Side-chain choices for a nanobody against mouse heat shock protein beta-6

This site on the sHSP domain of mouse heat shock protein beta-6 posed a mixed chemical problem. Its strands interleave valines and leucines with serines, glutamines and charged residues, so a binder has to cover nonpolar surface while compensating the polar groups it strips of water. Nothing here was tested at the bench, and all structures and effects on binding are computed predictions.

Target sequence: RAPSVALPTAQVSTDSGYFSVLLDVKHFLPEEISVKVVDDHVEVHARHEERPDEHGFIAREFHRRYRLPPGVDPAAVTSALSPEGVLSIQATPASAQAQLPSPPAAK

Starting nanobody: QWQLVESGGGLVQAGGSLRLSCTASGFSISGFLMGWYRQTAGNEREWVAFIDNSGNTIYADSVKGRFTISRDNAKNTVYLQMNSLKPEDTAVYYCAAYRLLPSGAPIGTDGYWGQGTPVTVSS

Numbering is sequential along each chain and follows no antibody scheme. Each candidate was built on the current lead, initially the starting nanobody, and compared with it. Substitutions were carried forward only where stated.

The I58V, Y98L and L101N candidate was predicted to be a far worse binder than the current lead. Originally, binder Ile58 in CDR2 lay against target Gln11 and Leu22. In CDR3, Tyr98 covered target Ser82 and Pro83, and Leu101 made a backbone hydrogen bond with target Ser79. The candidate could not be placed reliably on the target, leaving the cause unresolved.

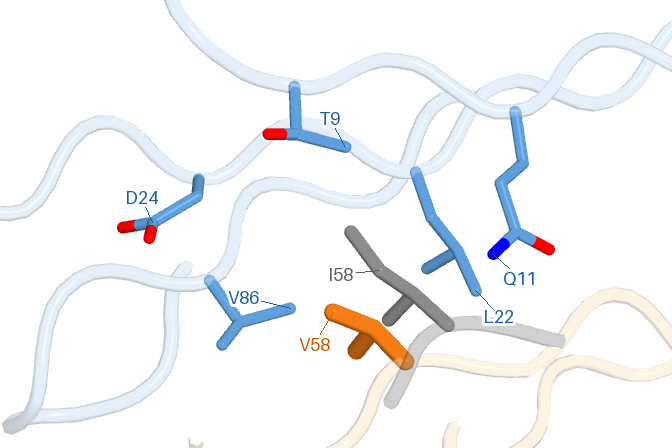
I58V near target Gln11, Leu22 and Asp24, with the old side chain gray, the new one orange and target residues blue. Dashes in these pictures mark polar contacts in a single prediction; a bond that most other predictions lack is treated as absent in the text.

According to the model, L101S with D110T, both in CDR3, likely had little effect on binding. Binder Ser101 kept the bond to target Ser79, which uses only main-chain atoms and so probably did not need leucine. Neither residue at binder position 110 made a persistent contact.

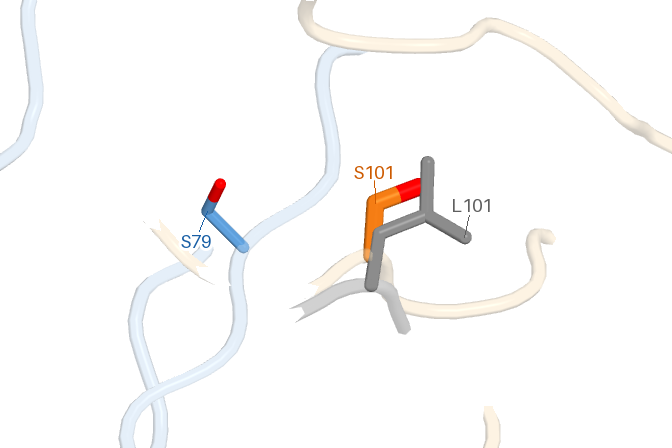
L101S beside target Ser79.

In the N56H and Y98E candidate, the predicted interaction was greatly weakened, and no dependable binding geometry emerged. Binder Asn56 in CDR2 had hydrogen-bonded to target Ser20 and the Gln11 backbone. Histidine may have fitted poorly there, or glutamate may have been repelled by target Glu84, next to the patch that binder Tyr98 covered.

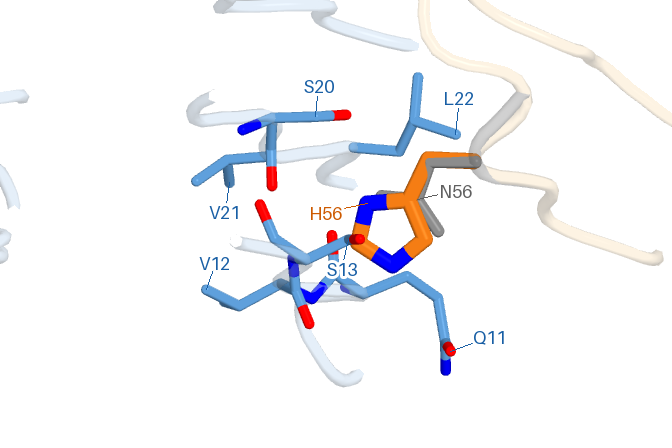
N56H, overlaid on the earlier design's pose, near target Gln11, Ser20 and Leu22.

With S103A and G108S made in CDR3, recognition was expected to improve, and this became the current lead. Binder Ala103 kept the backbone bond and packing with target Val77 and also reached Val35, while binder Ser108, like the glycine, only grazed target Leu81. A methyl group plausibly suited those valines better than a hydroxyl, although neither substitution was tested alone. The gain came despite a lost salt bridge between binder Arg45 and target Glu84.

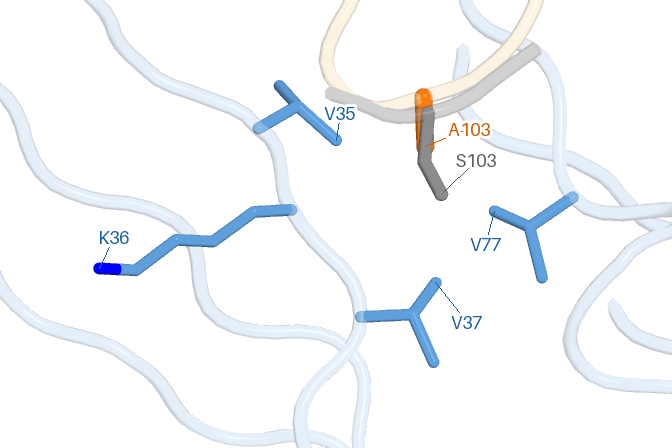
S103A near target Val35, Val37 and Val77.

The D52K and R99F candidate was modelled as a much poorer binder, with no trustworthy placement. Binder Asp52 in CDR2 had hydrogen-bonded to target Ser20, and binder Arg99 in CDR3 to the backbone of target Pro101. Lysine reversed a charge and phenylalanine removed a side-chain donor, and either could have been costly.

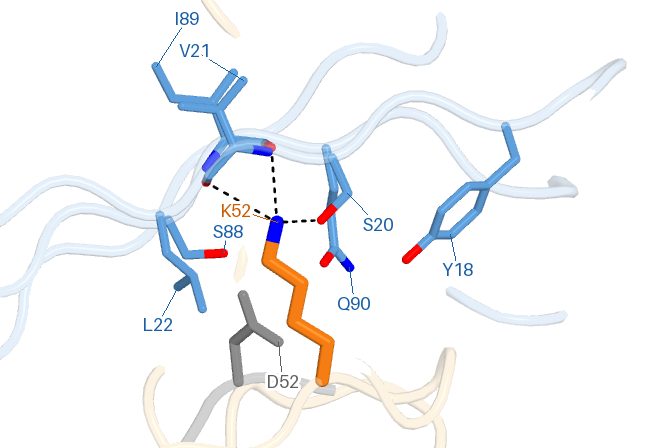
D52K near target Ser20, Leu22 and Gln90.

By the model's account, N56L with Y98H likely left binding about the same. Binder Leu56 gave up the hydrogen bonds to target Ser20 but gained packing along Gln11, Val12, Ser20 and Val21, perhaps an even trade. Binder His98 still presented a ring to target Ser82 and Pro83.

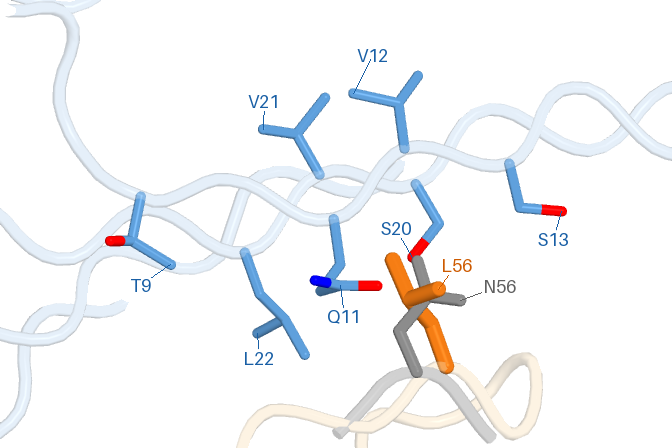
N56L among target Gln11, Val12, Ser20, Val21 and Leu22.

In the L33I and A103H candidate, the computed interaction was weakened. In CDR1, binder Ile33 kept leucine's contact with target Ser88 but lost Ala80. Binder His103 reached target Val37 and Ala75 and added a hydrogen bond to the Val77 backbone. However, it left target Val35, which also lost its backbone bond to binder Gly104. The losses may have outweighed the new contacts.

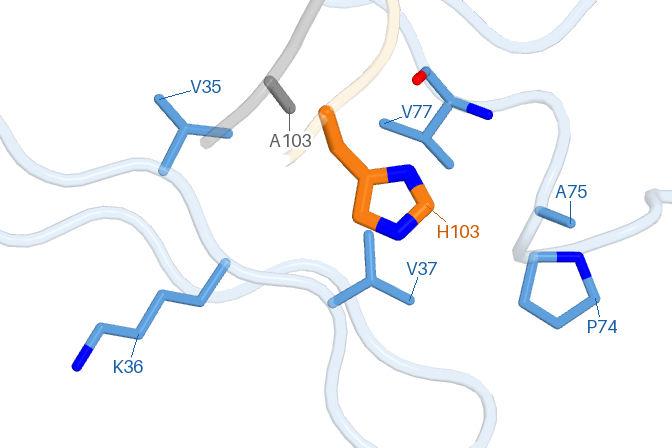
A103H near target Val35, Val37, Ala75 and Val77.

Once T57V, A103V and S108F were made, recognition was predicted to improve, and all three entered the current lead. Binder Val103 retained alanine's contacts and extended to target Lys36, Val37 and Thr78, suggesting that a branched nonpolar group filled this patch better. In CDR2, the backbone of Val57 gained a hydrogen bond to target Gln11. Binder Phe108 still only brushed target Leu81, though credit could not be divided among the three.

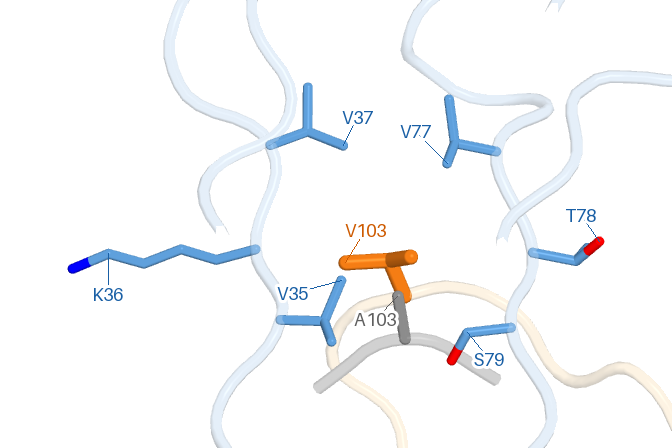
A103V among target Val35, Lys36, Val37, Val77 and Thr78.

The S54D, N56S and L100A candidate was a far worse predicted binder. In CDR3, Leu100 had rested on target Thr78, Ser79, Ala80 and Gln90, a surface alanine scarcely reached. Binder Ser56 lost asparagine's hydrogen bonds to target Ser13 and Ser20. Asp54 in CDR2 added a bond to target Gln90, apparently too little to offset the shortened side chains.

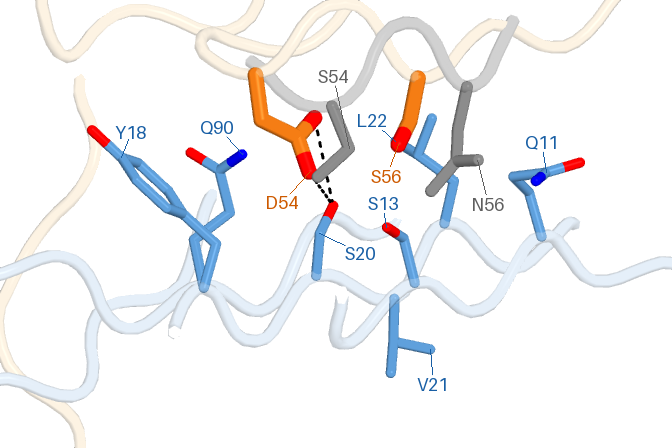
N56S and S54D near target Ser13, Tyr18, Ser20 and Gln90.

The model indicated that N56S, V103P and D110S likely diminished binding severely, and it gave no credible complex. Proline lacks an amide hydrogen and restricts the main chain, so it may have disrupted the backbone pairing of binder position 103 with target Val77. The other substitutions could also have contributed.

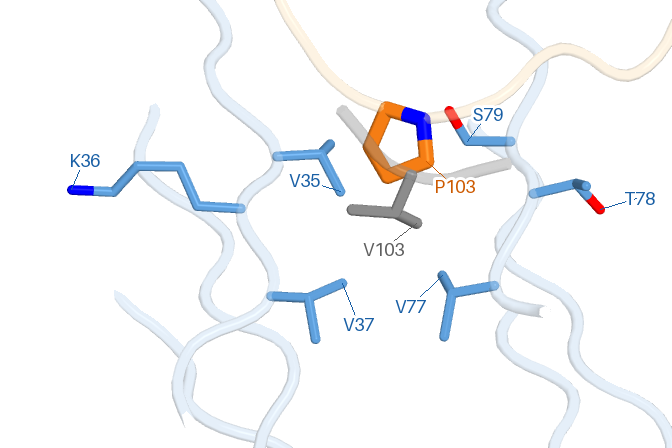
V103P near target Val35, Val77 and Thr78.

In the V57A, Y98F and V103A candidate, the modelled interaction was weakened. Binder Ala103 withdrew from target Lys36, Val37 and Thr78, and binder Ala57 lacked the backbone bond to target Gln11. Either loss could explain the result, as could the missing hydroxyl of binder Phe98, although its ring stayed on target Ser82 and Pro83.

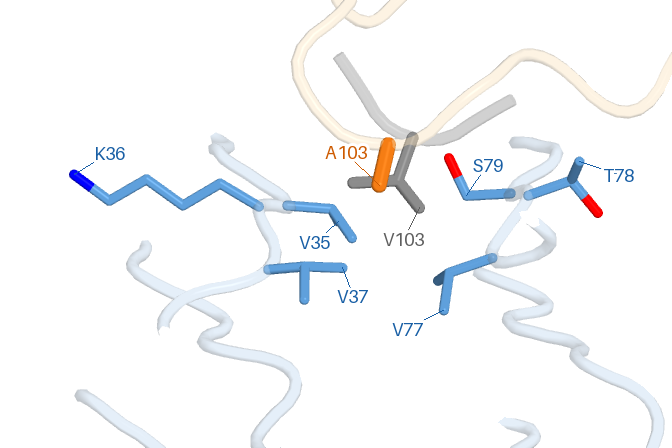
V103A near target Val35, Lys36, Val37, Val77 and Thr78.

With L100A and T109W made, recognition was expected to deteriorate sharply. Binder Ala100 again fell short of the target strand around Ser79. Thr109 in CDR3 had fitted against target Pro30, Leu81, Ser82 and Pro83, whereas tryptophan met only Ser82 and Pro83, perhaps because it was too bulky to settle in the same place.

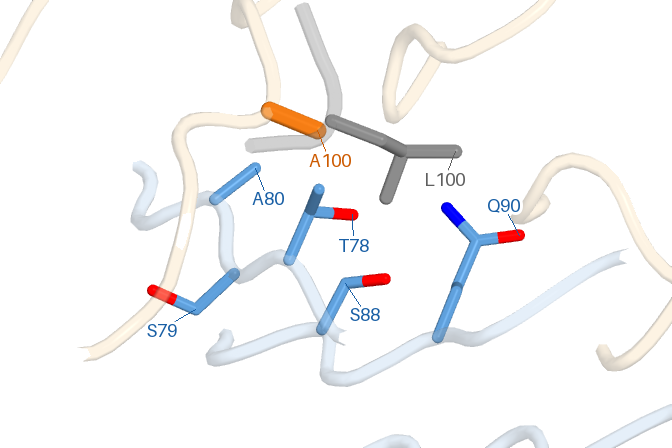
L100A near target Thr78, Ser79, Ala80 and Gln90.

The I58N and Y112A candidate was computed to be a much worse binder, and its position on the target was uncertain. Binder Ile58 had covered target Leu22 and Asp24. Tyr112 in CDR3 had touched the target's own Leu100 and Pro103 and hydrogen-bonded to its Pro101 backbone. Both substitutions removed nonpolar surface, a plausible cause.

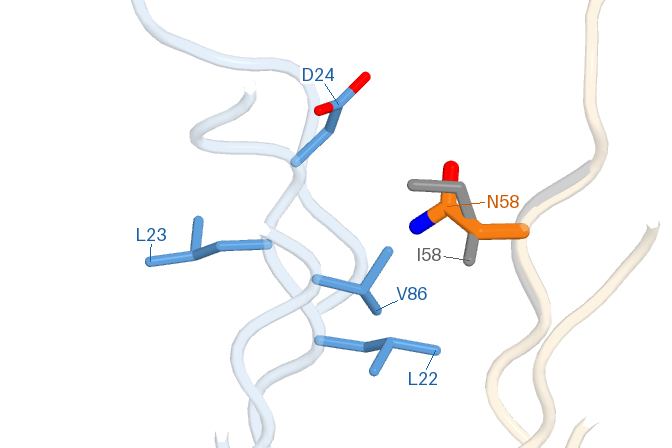
I58N, overlaid on the earlier design's pose, near target Leu22, Asp24 and Val86.

Going by the model, N56S with Y98F likely diminished binding. Binder Ser56 kept a hydrogen bond to target Ser20 but lost the one to Ser13, along with packing on Gln11 and Leu22. Binder Phe98 kept tyrosine's contacts. Serine's shorter reach was the more visible explanation, though it was not isolated.

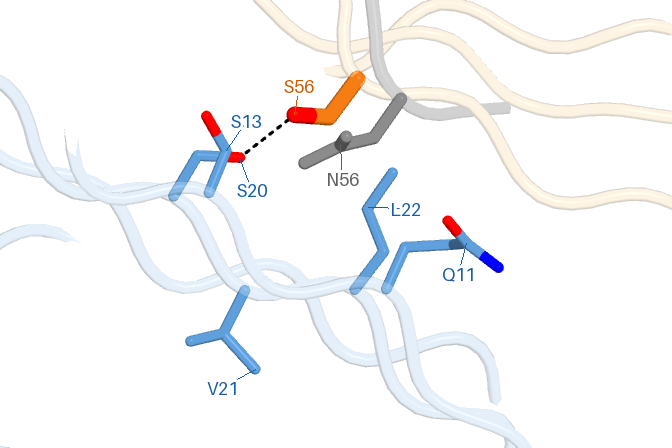
N56S near target Gln11, Ser13, Ser20 and Leu22.

In the Y98F, G104R and G111Y candidate, the predicted interaction was weakened. Within CDR3, Phe98 kept its contacts, Tyr111 gained one with target Pro83, and Arg104, like the glycine, hardly met target Val35. However, binder Val103 lost target Lys36 and Val37, and binder Leu100 lost target Thr78. Replacing the flexible glycines may have shifted the loop.

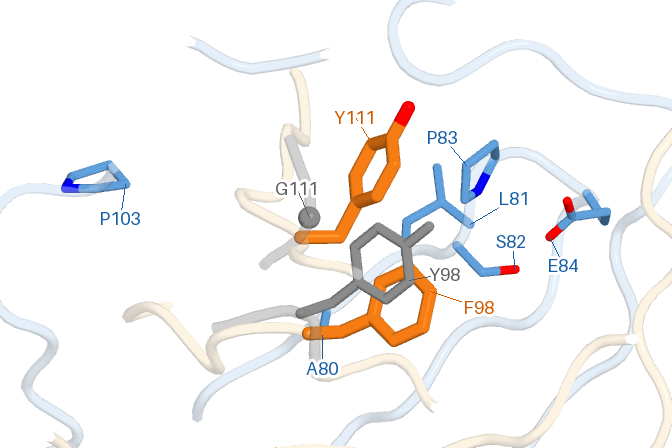
Y98F and G111Y near target Ser82, Pro83 and Glu84.

When N56Q and L100T were made, recognition was predicted to deteriorate greatly. Binder Gln56 bonded to the backbone of target Gln11 but no longer to Ser13 or Ser20. Binder Thr100 held target Ser79 and Ala80 while losing Thr78 and Gln90. One side chain may have been too long and the other too short.

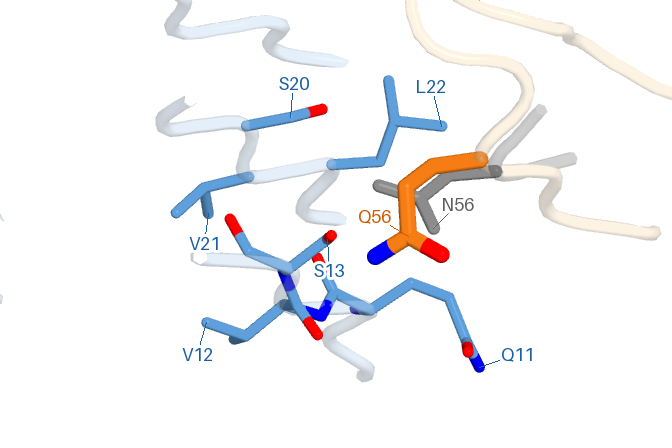
N56Q near target Gln11, Val12, Ser13 and Ser20.

The T109M and Y112S candidate was a far poorer binder in the model. Binder Met109 kept target Leu81 and gained Ala80, but abandoned Pro30, Ser82 and Pro83. Binder Ser112 lost tyrosine's packing and hydrogen bond, merely skimming the target's C-terminal stretch. Both losses plausibly mattered.

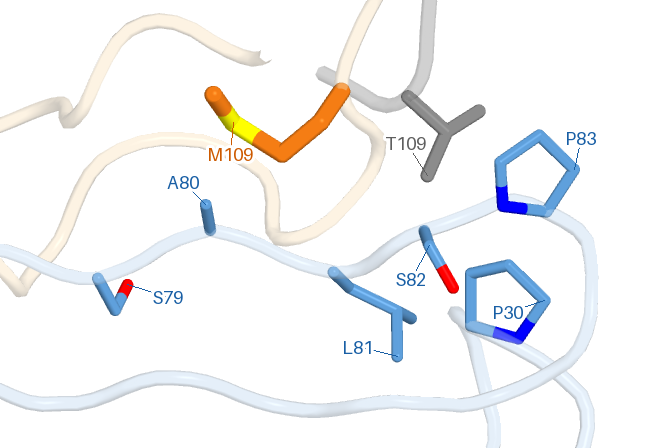
T109M near target Pro30, Ala80, Leu81, Ser82 and Pro83.

From what the model said, S54G with F108S likely enhanced binding, and both were kept. Binder Gly54 surrendered serine's hydrogen bond to target Ser20, but binder Asn53 gained one to target Gln90, and binder Asn56 gained bonds to the backbones of target Gln11 and Ser20. Glycine may have let CDR2 settle more favorably. Binder position 108 remained at the fringe of target Leu81, though a contribution from it could not be excluded.

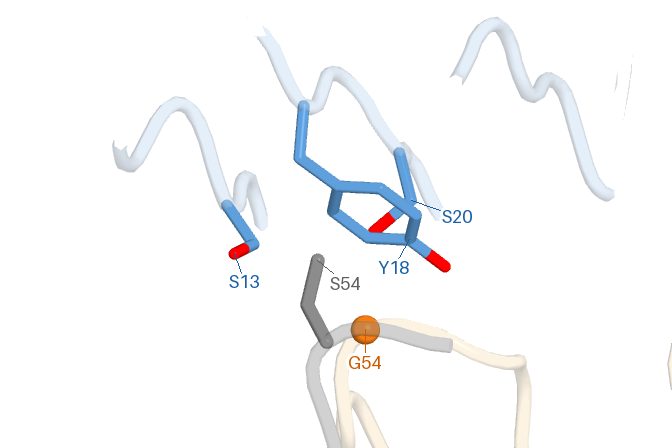
S54G near target Ser13, Tyr18 and Ser20.

That candidate was the best overall. It differed from the start by S54G, T57V, S103V and G108S and was predicted to bind far better, with a confidently modelled interface.

Best design: QWQLVESGGGLVQAGGSLRLSCTASGFSISGFLMGWYRQTAGNEREWVAFIDNGGNVIYADSVKGRFTISRDNAKNTVYLQMNSLKPEDTAVYYCAAYRLLPVGAPISTDGYWGQGTPVTVSS

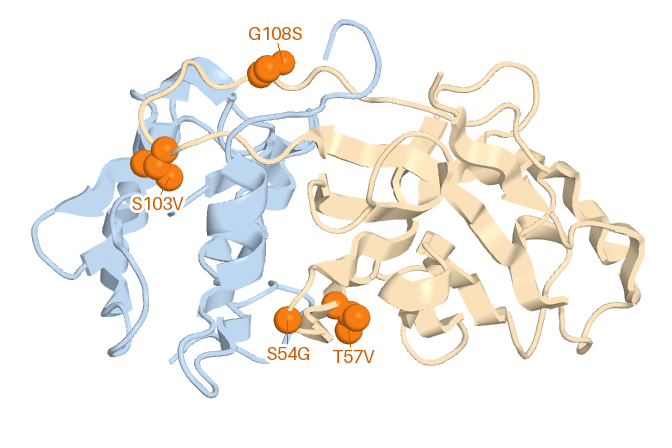
The whole final complex, with the target pale blue, the binder pale orange and side chains that differ from the start as orange spheres.

Because substitutions always came in groups, preferences at single positions remain inferences. In CDR3, the predictions favored backbone pairing of binder positions 101 and 103 with target Ser79 and Val77, supported by well-fitted side chains: leucine at binder position 100, valine at 103 and a compact threonine at 109. Binder position 98 suited tyrosine, with histidine tolerated in one combination, while every candidate carrying phenylalanine there fared worse.

In CDR2, they favored Asp52, Asn53 and Asn56 for hydrogen bonding, glycine at 54, valine at 57, and Ile58 over target Leu22. Leucine was a plausible alternative at binder position 56. Framework Tyr37, Trp47 and Phe50 covered target Ser82, Glu84 and Val86 but were never varied. The predictions argued against shrinking binder Leu100 or Tyr112, although Tyr112 was not among the best design's contacts, and against giving the binder proline at 103, extra bulk at 109, lysine at 52, or serine, glutamine or histidine at 56.